Scientist: The target is the DUF2513 domain-containing protein from Loigolactobacillus coryniformis.

Target sequence: MKLNHDCIRAVLLELEDRLSLNGLLLPNDLEAFNSYQKFGEDEFIYCLDKLIEAGFLVGYIQRLDDSIYTYSVSSITWNGHEYLDTIRDNKVWHDSKKIASKFTSVSLSLMSEIASKVILKSLHLDEL

Starting minibinder: QKEEIIEAMEAAIKLLKDNGLLDAAEEIKDELEEFKKTGDPKLAKQMMKQFVAVAIYFWQKNQ

The predicted pose of the binder on its target:
């Protein structure tokens, strides 16, 4: 399954809105997300799995016979917040996707670097 | 069958409350009340997914 960066961004933004300091989002909570409805179950769960694997979320996915049985999210990590802040702005995100479209495939790492450089360019800091 | 599921879930909710997981216990209790009204087996499955998710969270938090 190919990583959908629009889904990743939408999931992170919605998690920031829904999570509290000592919160826990259970399957019912997560399945009510606008991003769950927009991208569908498989895409949404795949994005959660990759965000947890990459260390952007504290969460858990329990498998049963190679199928996902249950899952939860308890926080966005420091690295997750750093990435979210980079891609939050709609113009930065649009411009980052434009650059990323020149490549066959873009990792979360590379998307983060692209978005950071887009910000620096918009602030004229790439000349320092 | 329905009564067995209700008893099991009431015990699970009590376990969550006894361990300070009050928000999760309340959410699952609301689902149980809906199951009591409808008997919907999909709701029973969802309650179990909910309980297992919070149990894993609690176990990991206490590692």
């Amino acid at each position: 399954m190919k990583l959908n960066h629009d889904c990743i961004r939408a999931v992170l933004l919605e998690l920031e809105d829904r999570l509290s300091l000592n919160g826990l989002l259970l399957p019912n909570d997560l399945e009510a997300f606008n991003s769950y409805q927009k991208f569908g179950e498989d895409e949404f769960i795949y994005c959660l799995d990759k965000l947890i694997e990459a260390g952007f979320l504290v969460g858990y996915i329990q498998r049963l016979d190679d199928s996902i049985y249950t899952y939860s999210v308890s926080s966005i990590t420091w690295n997750g917040h750093e990435y979210l802040d980079t891609i939050r702005d709609n113009k930065v995100w649009h411009d980052s996707k434009k650059i990323a479209s020149k490549f066959t495939s873009v990792s979360l790492s590379l998307m983060s670097e692209i978005a950071s450089k887009v910000i620096l360019k918009s602030l004229h800091l790439d000349e320092l | 069958q329905k009564e067995e599921i209700i008893e099991a879930m009431e015990a699970a909710i009590k376990l969550l409350k006894d361990n300070g997981l009050l928000d999760a216990a309340e959410e699952i209790k609301d689902e149980l009340e809906e199951f009591k009204k409808t008997g919907d087996p999909k709701l029973a499955k969802q309650m179990m997914k909910q309980f297992v998710a919070v149990a894993i969270y609690f176990w990991q938090k206490n590692q």

Colleague: None of these binders has been made or tested, so every structure and outcome is a prediction.

Scientist: The first step is E31R, in the binder's second helix, where Glu31 hydrogen-bonds to target Asn28. What happens?

Colleague: The mutation is predicted to be strongly deleterious, so the starting design remains the template, our best design so far. No reliable bound pose emerges. Possibly the longer, positive arginine disturbs the hydrogen bonding around Asn28.

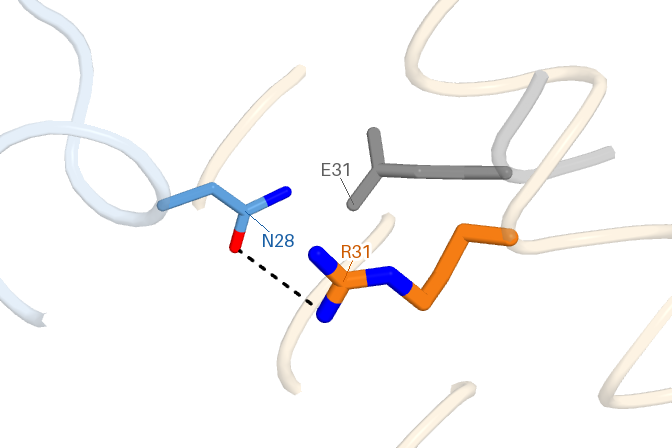
E31R beside target Asn28, with the old side chain gray, the new one orange and the target's residues blue. Only one of the repeated predictions is pictured each time, with dashes for its possible hydrogen bonds; some don't hold up in repeat predictions, and the text doesn't count them.

Scientist: In the binder's third helix, Gln50 rests against target Leu26 and Asn28 and hydrogen-bonds to the Asn28 backbone. What about Q50D?

Colleague: It is predicted to be very harmful. Aspartate keeps the Leu26 contact and the backbone bond, but the binder shifts: its Gln46 loses a hydrogen bond to target Asn28, and its Lys49 leaves target Tyr69. A shorter, charged side chain may fit this spot poorly.

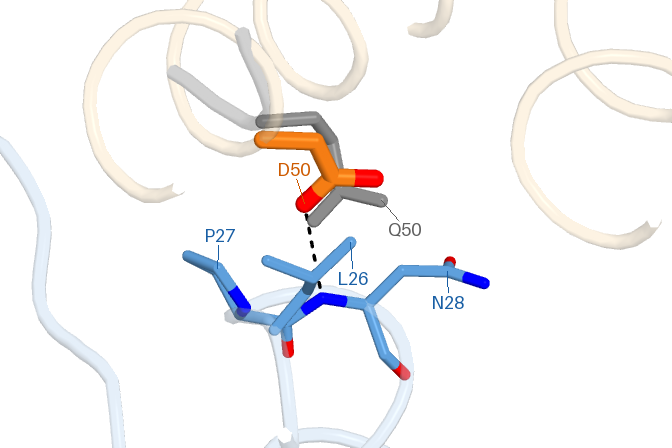
Q50D with target Leu26, Pro27 and Asn28.

Scientist: Next, Q50E comes with Q60E, changing that same glutamine and binder Gln60, which lies against target Tyr60. How does the pair fare?

Colleague: Together they are predicted to be highly deleterious, leaving no dependable pose. Both turn a neutral amide into an acid, which could be costly at an interface, but this step cannot divide the blame.

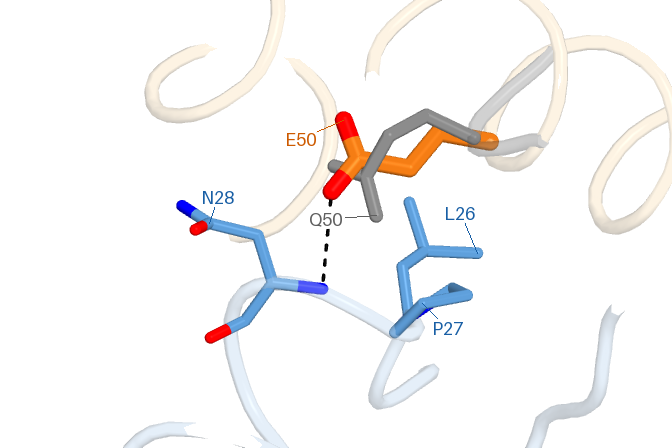
Q50E near target Leu26, Pro27 and Asn28.

Scientist: Met48, also in the binder's third helix, only grazes target Tyr69. What does M48Y do?

Colleague: This is predicted to be beneficial, and it becomes the template. Tyrosine likewise just brushes Tyr69, but binder Leu21 now meets target Gly23 and Leu24, and binder Ile28 meets target Leu26. The gain may be indirect, arising from how the binder settles.

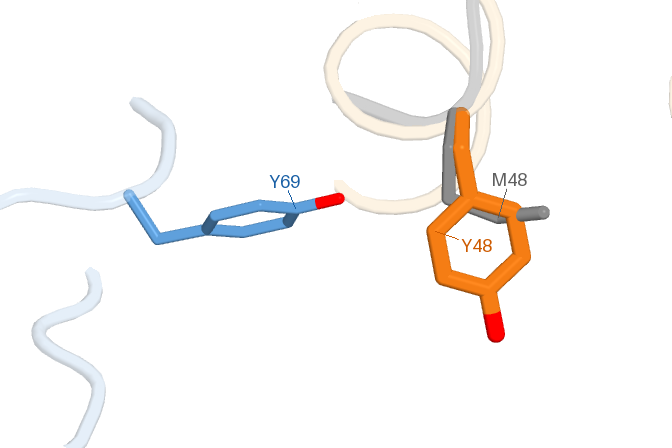
M48Y beside target Tyr69.

Scientist: On this template, binder Gln50 touches target Asn28 and bonds to its backbone. How does Q50D go here?

Colleague: Again it is predicted to be severely harmful, now without a trustworthy pose. Binder Tyr48 apparently cannot compensate for losing the glutamine.

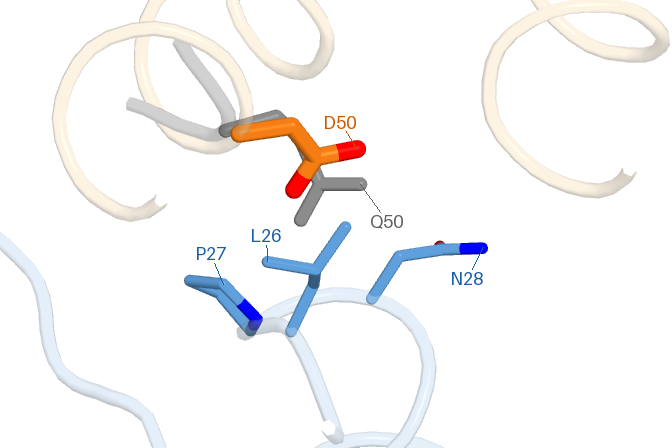
Q50D with target Leu26, Pro27 and Asn28 around it.

Scientist: I5L and D23R arrive together, in the binder's first and second helices. Neither Ile5 nor Asp23 has a lasting contact with the target. What follows?

Colleague: The pair is predicted to be helpful, and both mutations join the template. Binder Arg23 forms a salt bridge with target Asp29 and a hydrogen bond to the backbone of target Leu24. Binder Leu5 makes no consistent contact, and binder Leu21 leaves target Gly23. Charge pairing is a plausible explanation, although this step isolates neither mutation.

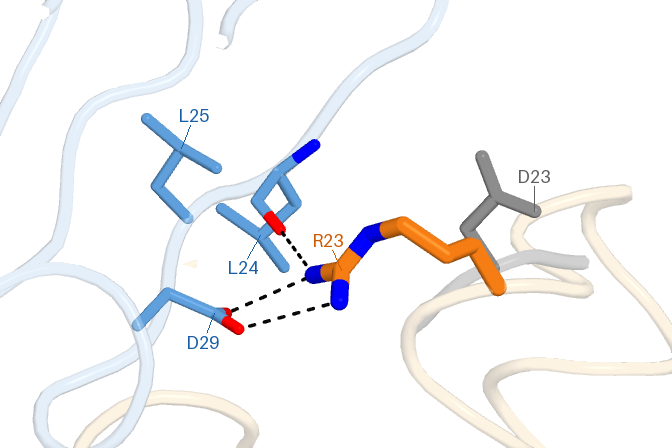
D23R with target Leu24, Leu25 and Asp29.

Scientist: Binder Val54, in the third helix, leans on target Leu26. What about V54I?

Colleague: That is predicted to be neutral, so the template keeps valine. Isoleucine touches the same leucine, and its extra carbon seems to add little to an existing hydrophobic contact.

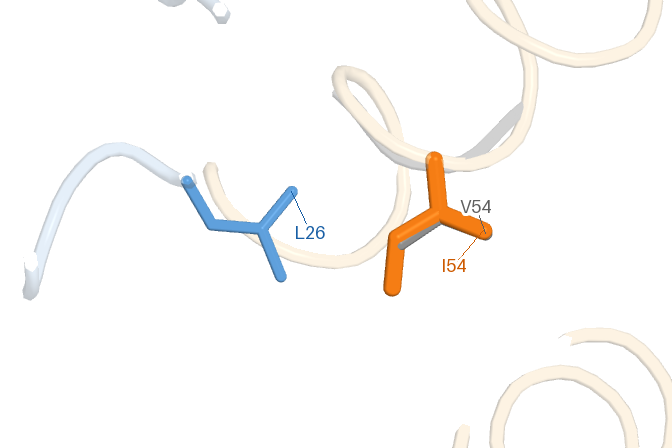
V54I beside target Leu26.

Scientist: Q50R puts a positive charge where binder Gln50 meets target Asn28 and its backbone. What is the result?

Colleague: Arginine is predicted to be strongly deleterious, and the binder cannot be placed with confidence. Since either charge does poorly here, the site may need a neutral side chain of about glutamine's size.

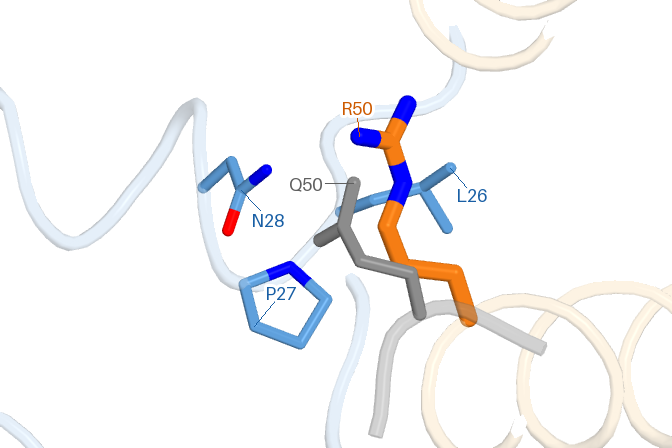
Q50R near target Leu26, Pro27 and Asn28.

Scientist: Ala53, in the binder's third helix, sits against target Pro27. How does A53G fare?

Colleague: It is predicted to be harmful. Glycine loses that contact and only skims target Leu26, Thr70 and Ser72, though binder Leu21 regains target Gly23. Removing the methyl group probably leaves a gap, and glycine also tends to destabilize helices.

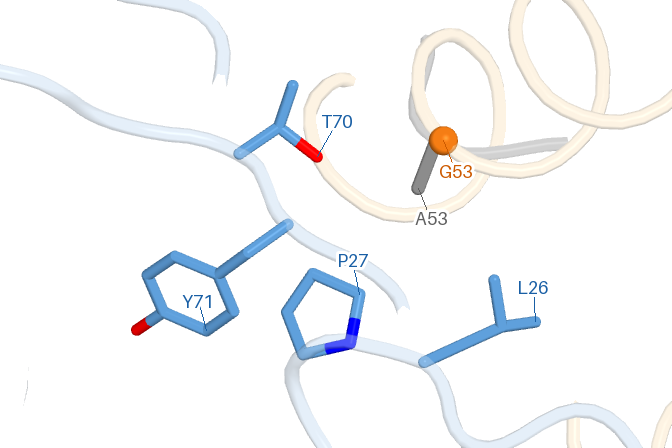
A53G among target Leu26, Pro27, Thr70 and Tyr71.

Scientist: Now E31R and Q50D are combined. Binder Glu31 hydrogen-bonds to target Asn28, while binder Gln50 touches that residue and bonds to its backbone. What happens?

Colleague: The combination is predicted to be deleterious, though less severely than either mutation alone in earlier steps. Both new side chains touch Asn28, and Asp50 keeps the backbone bond. However, position 31 loses its hydrogen bond, and binder Gln46, though touching Asn28, stops bonding to it and to the target's own Glu31. That thinner network may explain the loss, but not why it is milder.

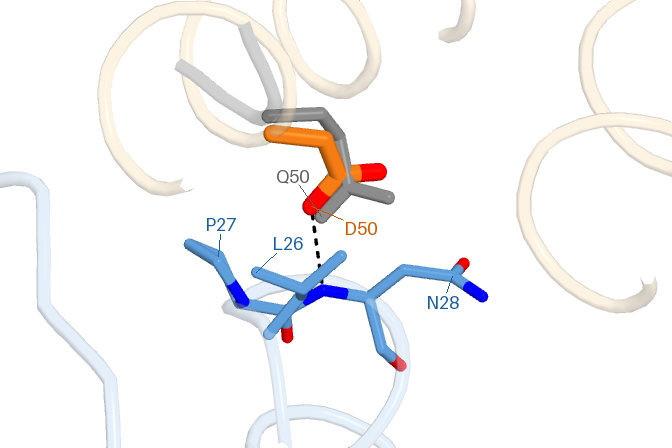
Q50D, from the paired mutations, with target Leu26, Pro27 and Asn28.

Scientist: Binder Arg23 pairs with target Asp29 and bonds to the backbone of target Leu24. What does R23Y do?

Colleague: The swap is predicted to be harmless, with no gain either, and the template keeps arginine. Tyrosine finds no stable contact, so the salt bridge appears dispensable. Perhaps the earlier gain comes from removing binder Asp23 near an acidic target residue, or from I5L.

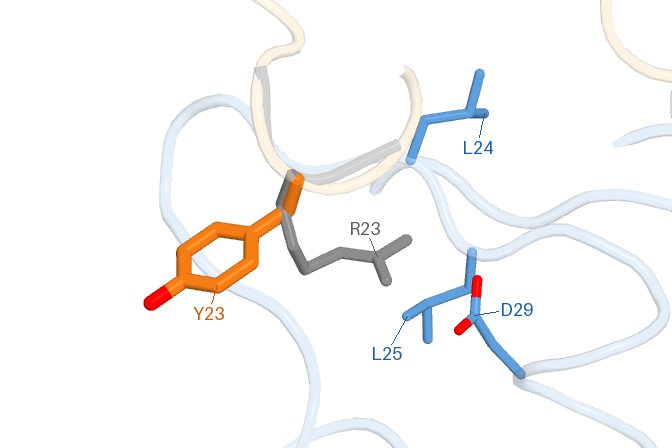
R23Y with target Leu24, Leu25 and Asp29.

Scientist: What about Q50E alone, at the binder glutamine that lies against target Asn28 and bonds to its backbone?

Colleague: It is predicted to be very harmful. Glutamate keeps those contacts, bonds further to Asn28 and touches target Pro27, with some new packing elsewhere. Yet binder Glu31 and Gln46 lose their bonds to Asn28, and binder Lys45 leaves target Ile68. Glutamate has nearly glutamine's shape, so its charge, or its inability to donate a hydrogen bond, probably upsets the network.

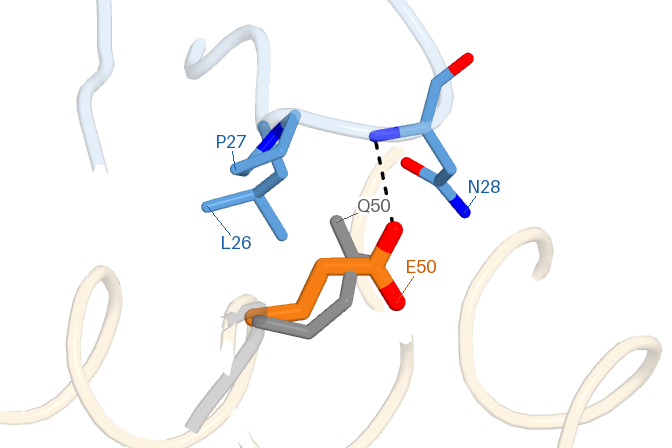
Q50E beside target Leu26, Pro27 and Asn28.

Scientist: Glu27, in the binder's second helix, lies close to the similarly charged target Asp29. How does E27Q turn out?

Colleague: This mutation is predicted to be neutral and is not carried forward. Gln27 hydrogen-bonds to target Asn28 and Asp29 and rests against Asn28. The contacts don't explain why trading a repulsion for hydrogen bonds brings no gain.

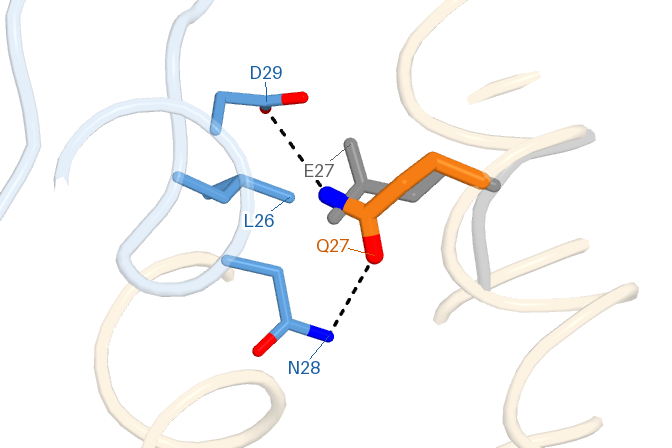
E27Q with target Leu26, Asn28 and Asp29.

Scientist: Tyr57, in the binder's third helix, contacts target Leu24. What comes of Y57T?

Colleague: Threonine is predicted to be harmless but no better, so tyrosine stays. Thr57 still reaches Leu24, touches target Tyr60 and hydrogen-bonds to target Ser72. These additions may offset the loss of the aromatic ring.

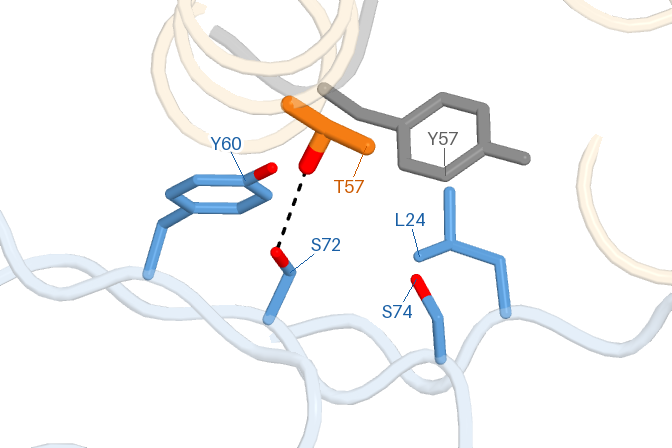
Y57T among target Leu24, Tyr60, Ser72 and Ser74.

Scientist: Back at binder Ala53, against target Pro27, what does A53L do?

Colleague: It is predicted to be highly deleterious. Leucine reaches target Leu26, Pro27, Thr70, Tyr71 and Ser72, and new bonds to the target backbone appear elsewhere. But binder Leu21 and Lys45 part from target Leu24 and Ile68, and binder Gln46 loses its bond to target Asn28. The bulk probably forces the binder to sit differently.

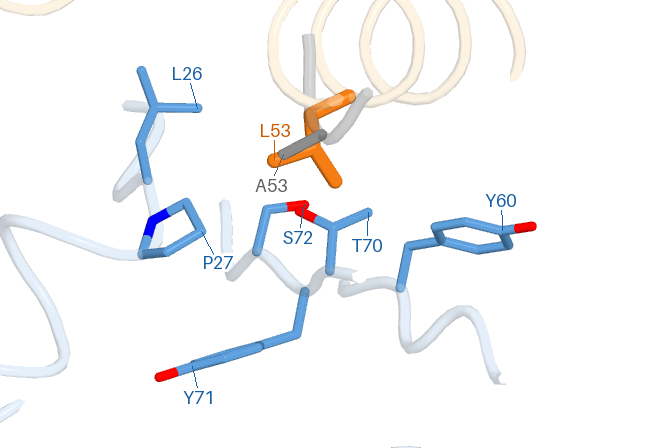
A53L among target Leu26, Pro27, Tyr60, Thr70, Tyr71 and Ser72.

Scientist: And A53T, replacing the same alanine next to target Pro27?

Colleague: That is predicted to be harmful. Threonine touches target Leu26 and Pro27 and hydrogen-bonds to target Thr70 and, through backbone, Tyr60. Meanwhile binder Lys49 moves its backbone bond from target Thr70 to Tyr69, and binder Lys45 and Tyr48 lose target Ile68 and Leu64. Even a modest branch may crowd this spot, and threonine suits helices less well than alanine.

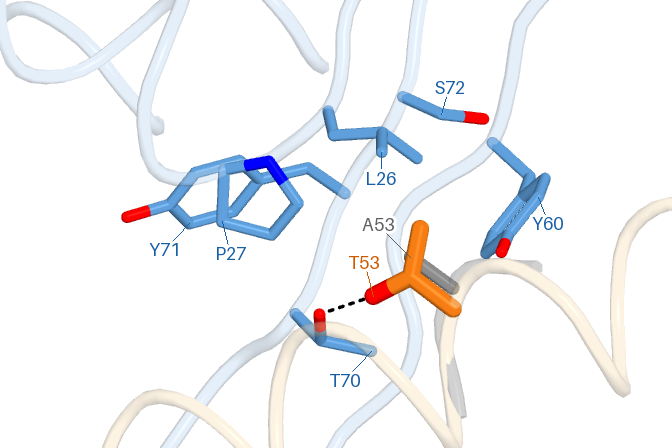
A53T with target Leu26, Pro27, Tyr60, Thr70, Tyr71 and Ser72.

Scientist: How about A53P, where the binder's alanine meets target Pro27?

Colleague: Proline is predicted to be deleterious, leaving the template unchanged. It contacts target Tyr60, Thr70, Tyr71 and Ser72 instead of Pro27, and binder Ile56 loses target Gln62. Lacking a backbone amide hydrogen, proline may distort the helix.

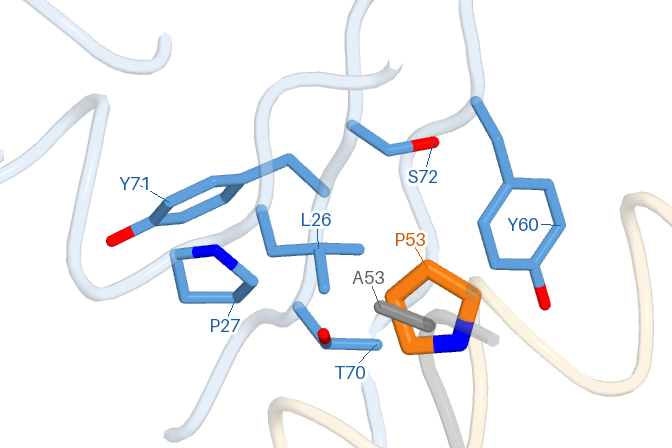
A53P near target Leu26, Pro27, Tyr60, Thr70, Tyr71 and Ser72.

Scientist: Which design is best overall?

Colleague: The template carrying I5L, D23R and M48Y. Together these mutations are predicted to be strongly beneficial relative to the start, and the interface is modelled with confidence.

Final sequence: QKEELIEAMEAAIKLLKDNGLLRAAEEIKDELEEFKKTGDPKLAKQMYKQFVAVAIYFWQKNQ

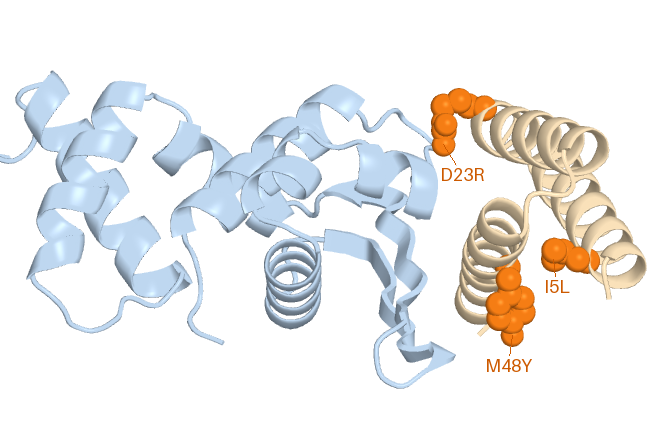
The final complex, with the target pale blue, the binder pale orange and the side chains changed by I5L, D23R and M48Y as orange spheres.

Scientist: So what does this target want from a binder?

Colleague: The predictions favor an interface carried mainly by the binder's third helix. Its hydrophobic face puts Tyr48 and Val52 on target Leu64, Val54 on target Leu26, Ile56 on target Tyr60 and Tyr57 on target Leu24. Alongside, binder Glu31, Gln46 and Gln50 hydrogen-bond around target Asn28, and binder Lys49 forms a salt bridge with target Glu31.

The clearest preferences in the binder are neutral glutamine at 50 and small, helix-friendly alanine at 53. Tyrosine is favored over methionine at 48. There is room for arginine or tyrosine at 23, glutamate or glutamine at 27, valine or isoleucine at 54, and tyrosine or threonine at 57.

The predictions argue against charge at 50, arginine at 31, and glycine, proline or larger side chains at 53. They also discourage adding contacts at one position at the expense of the network around target Asn28.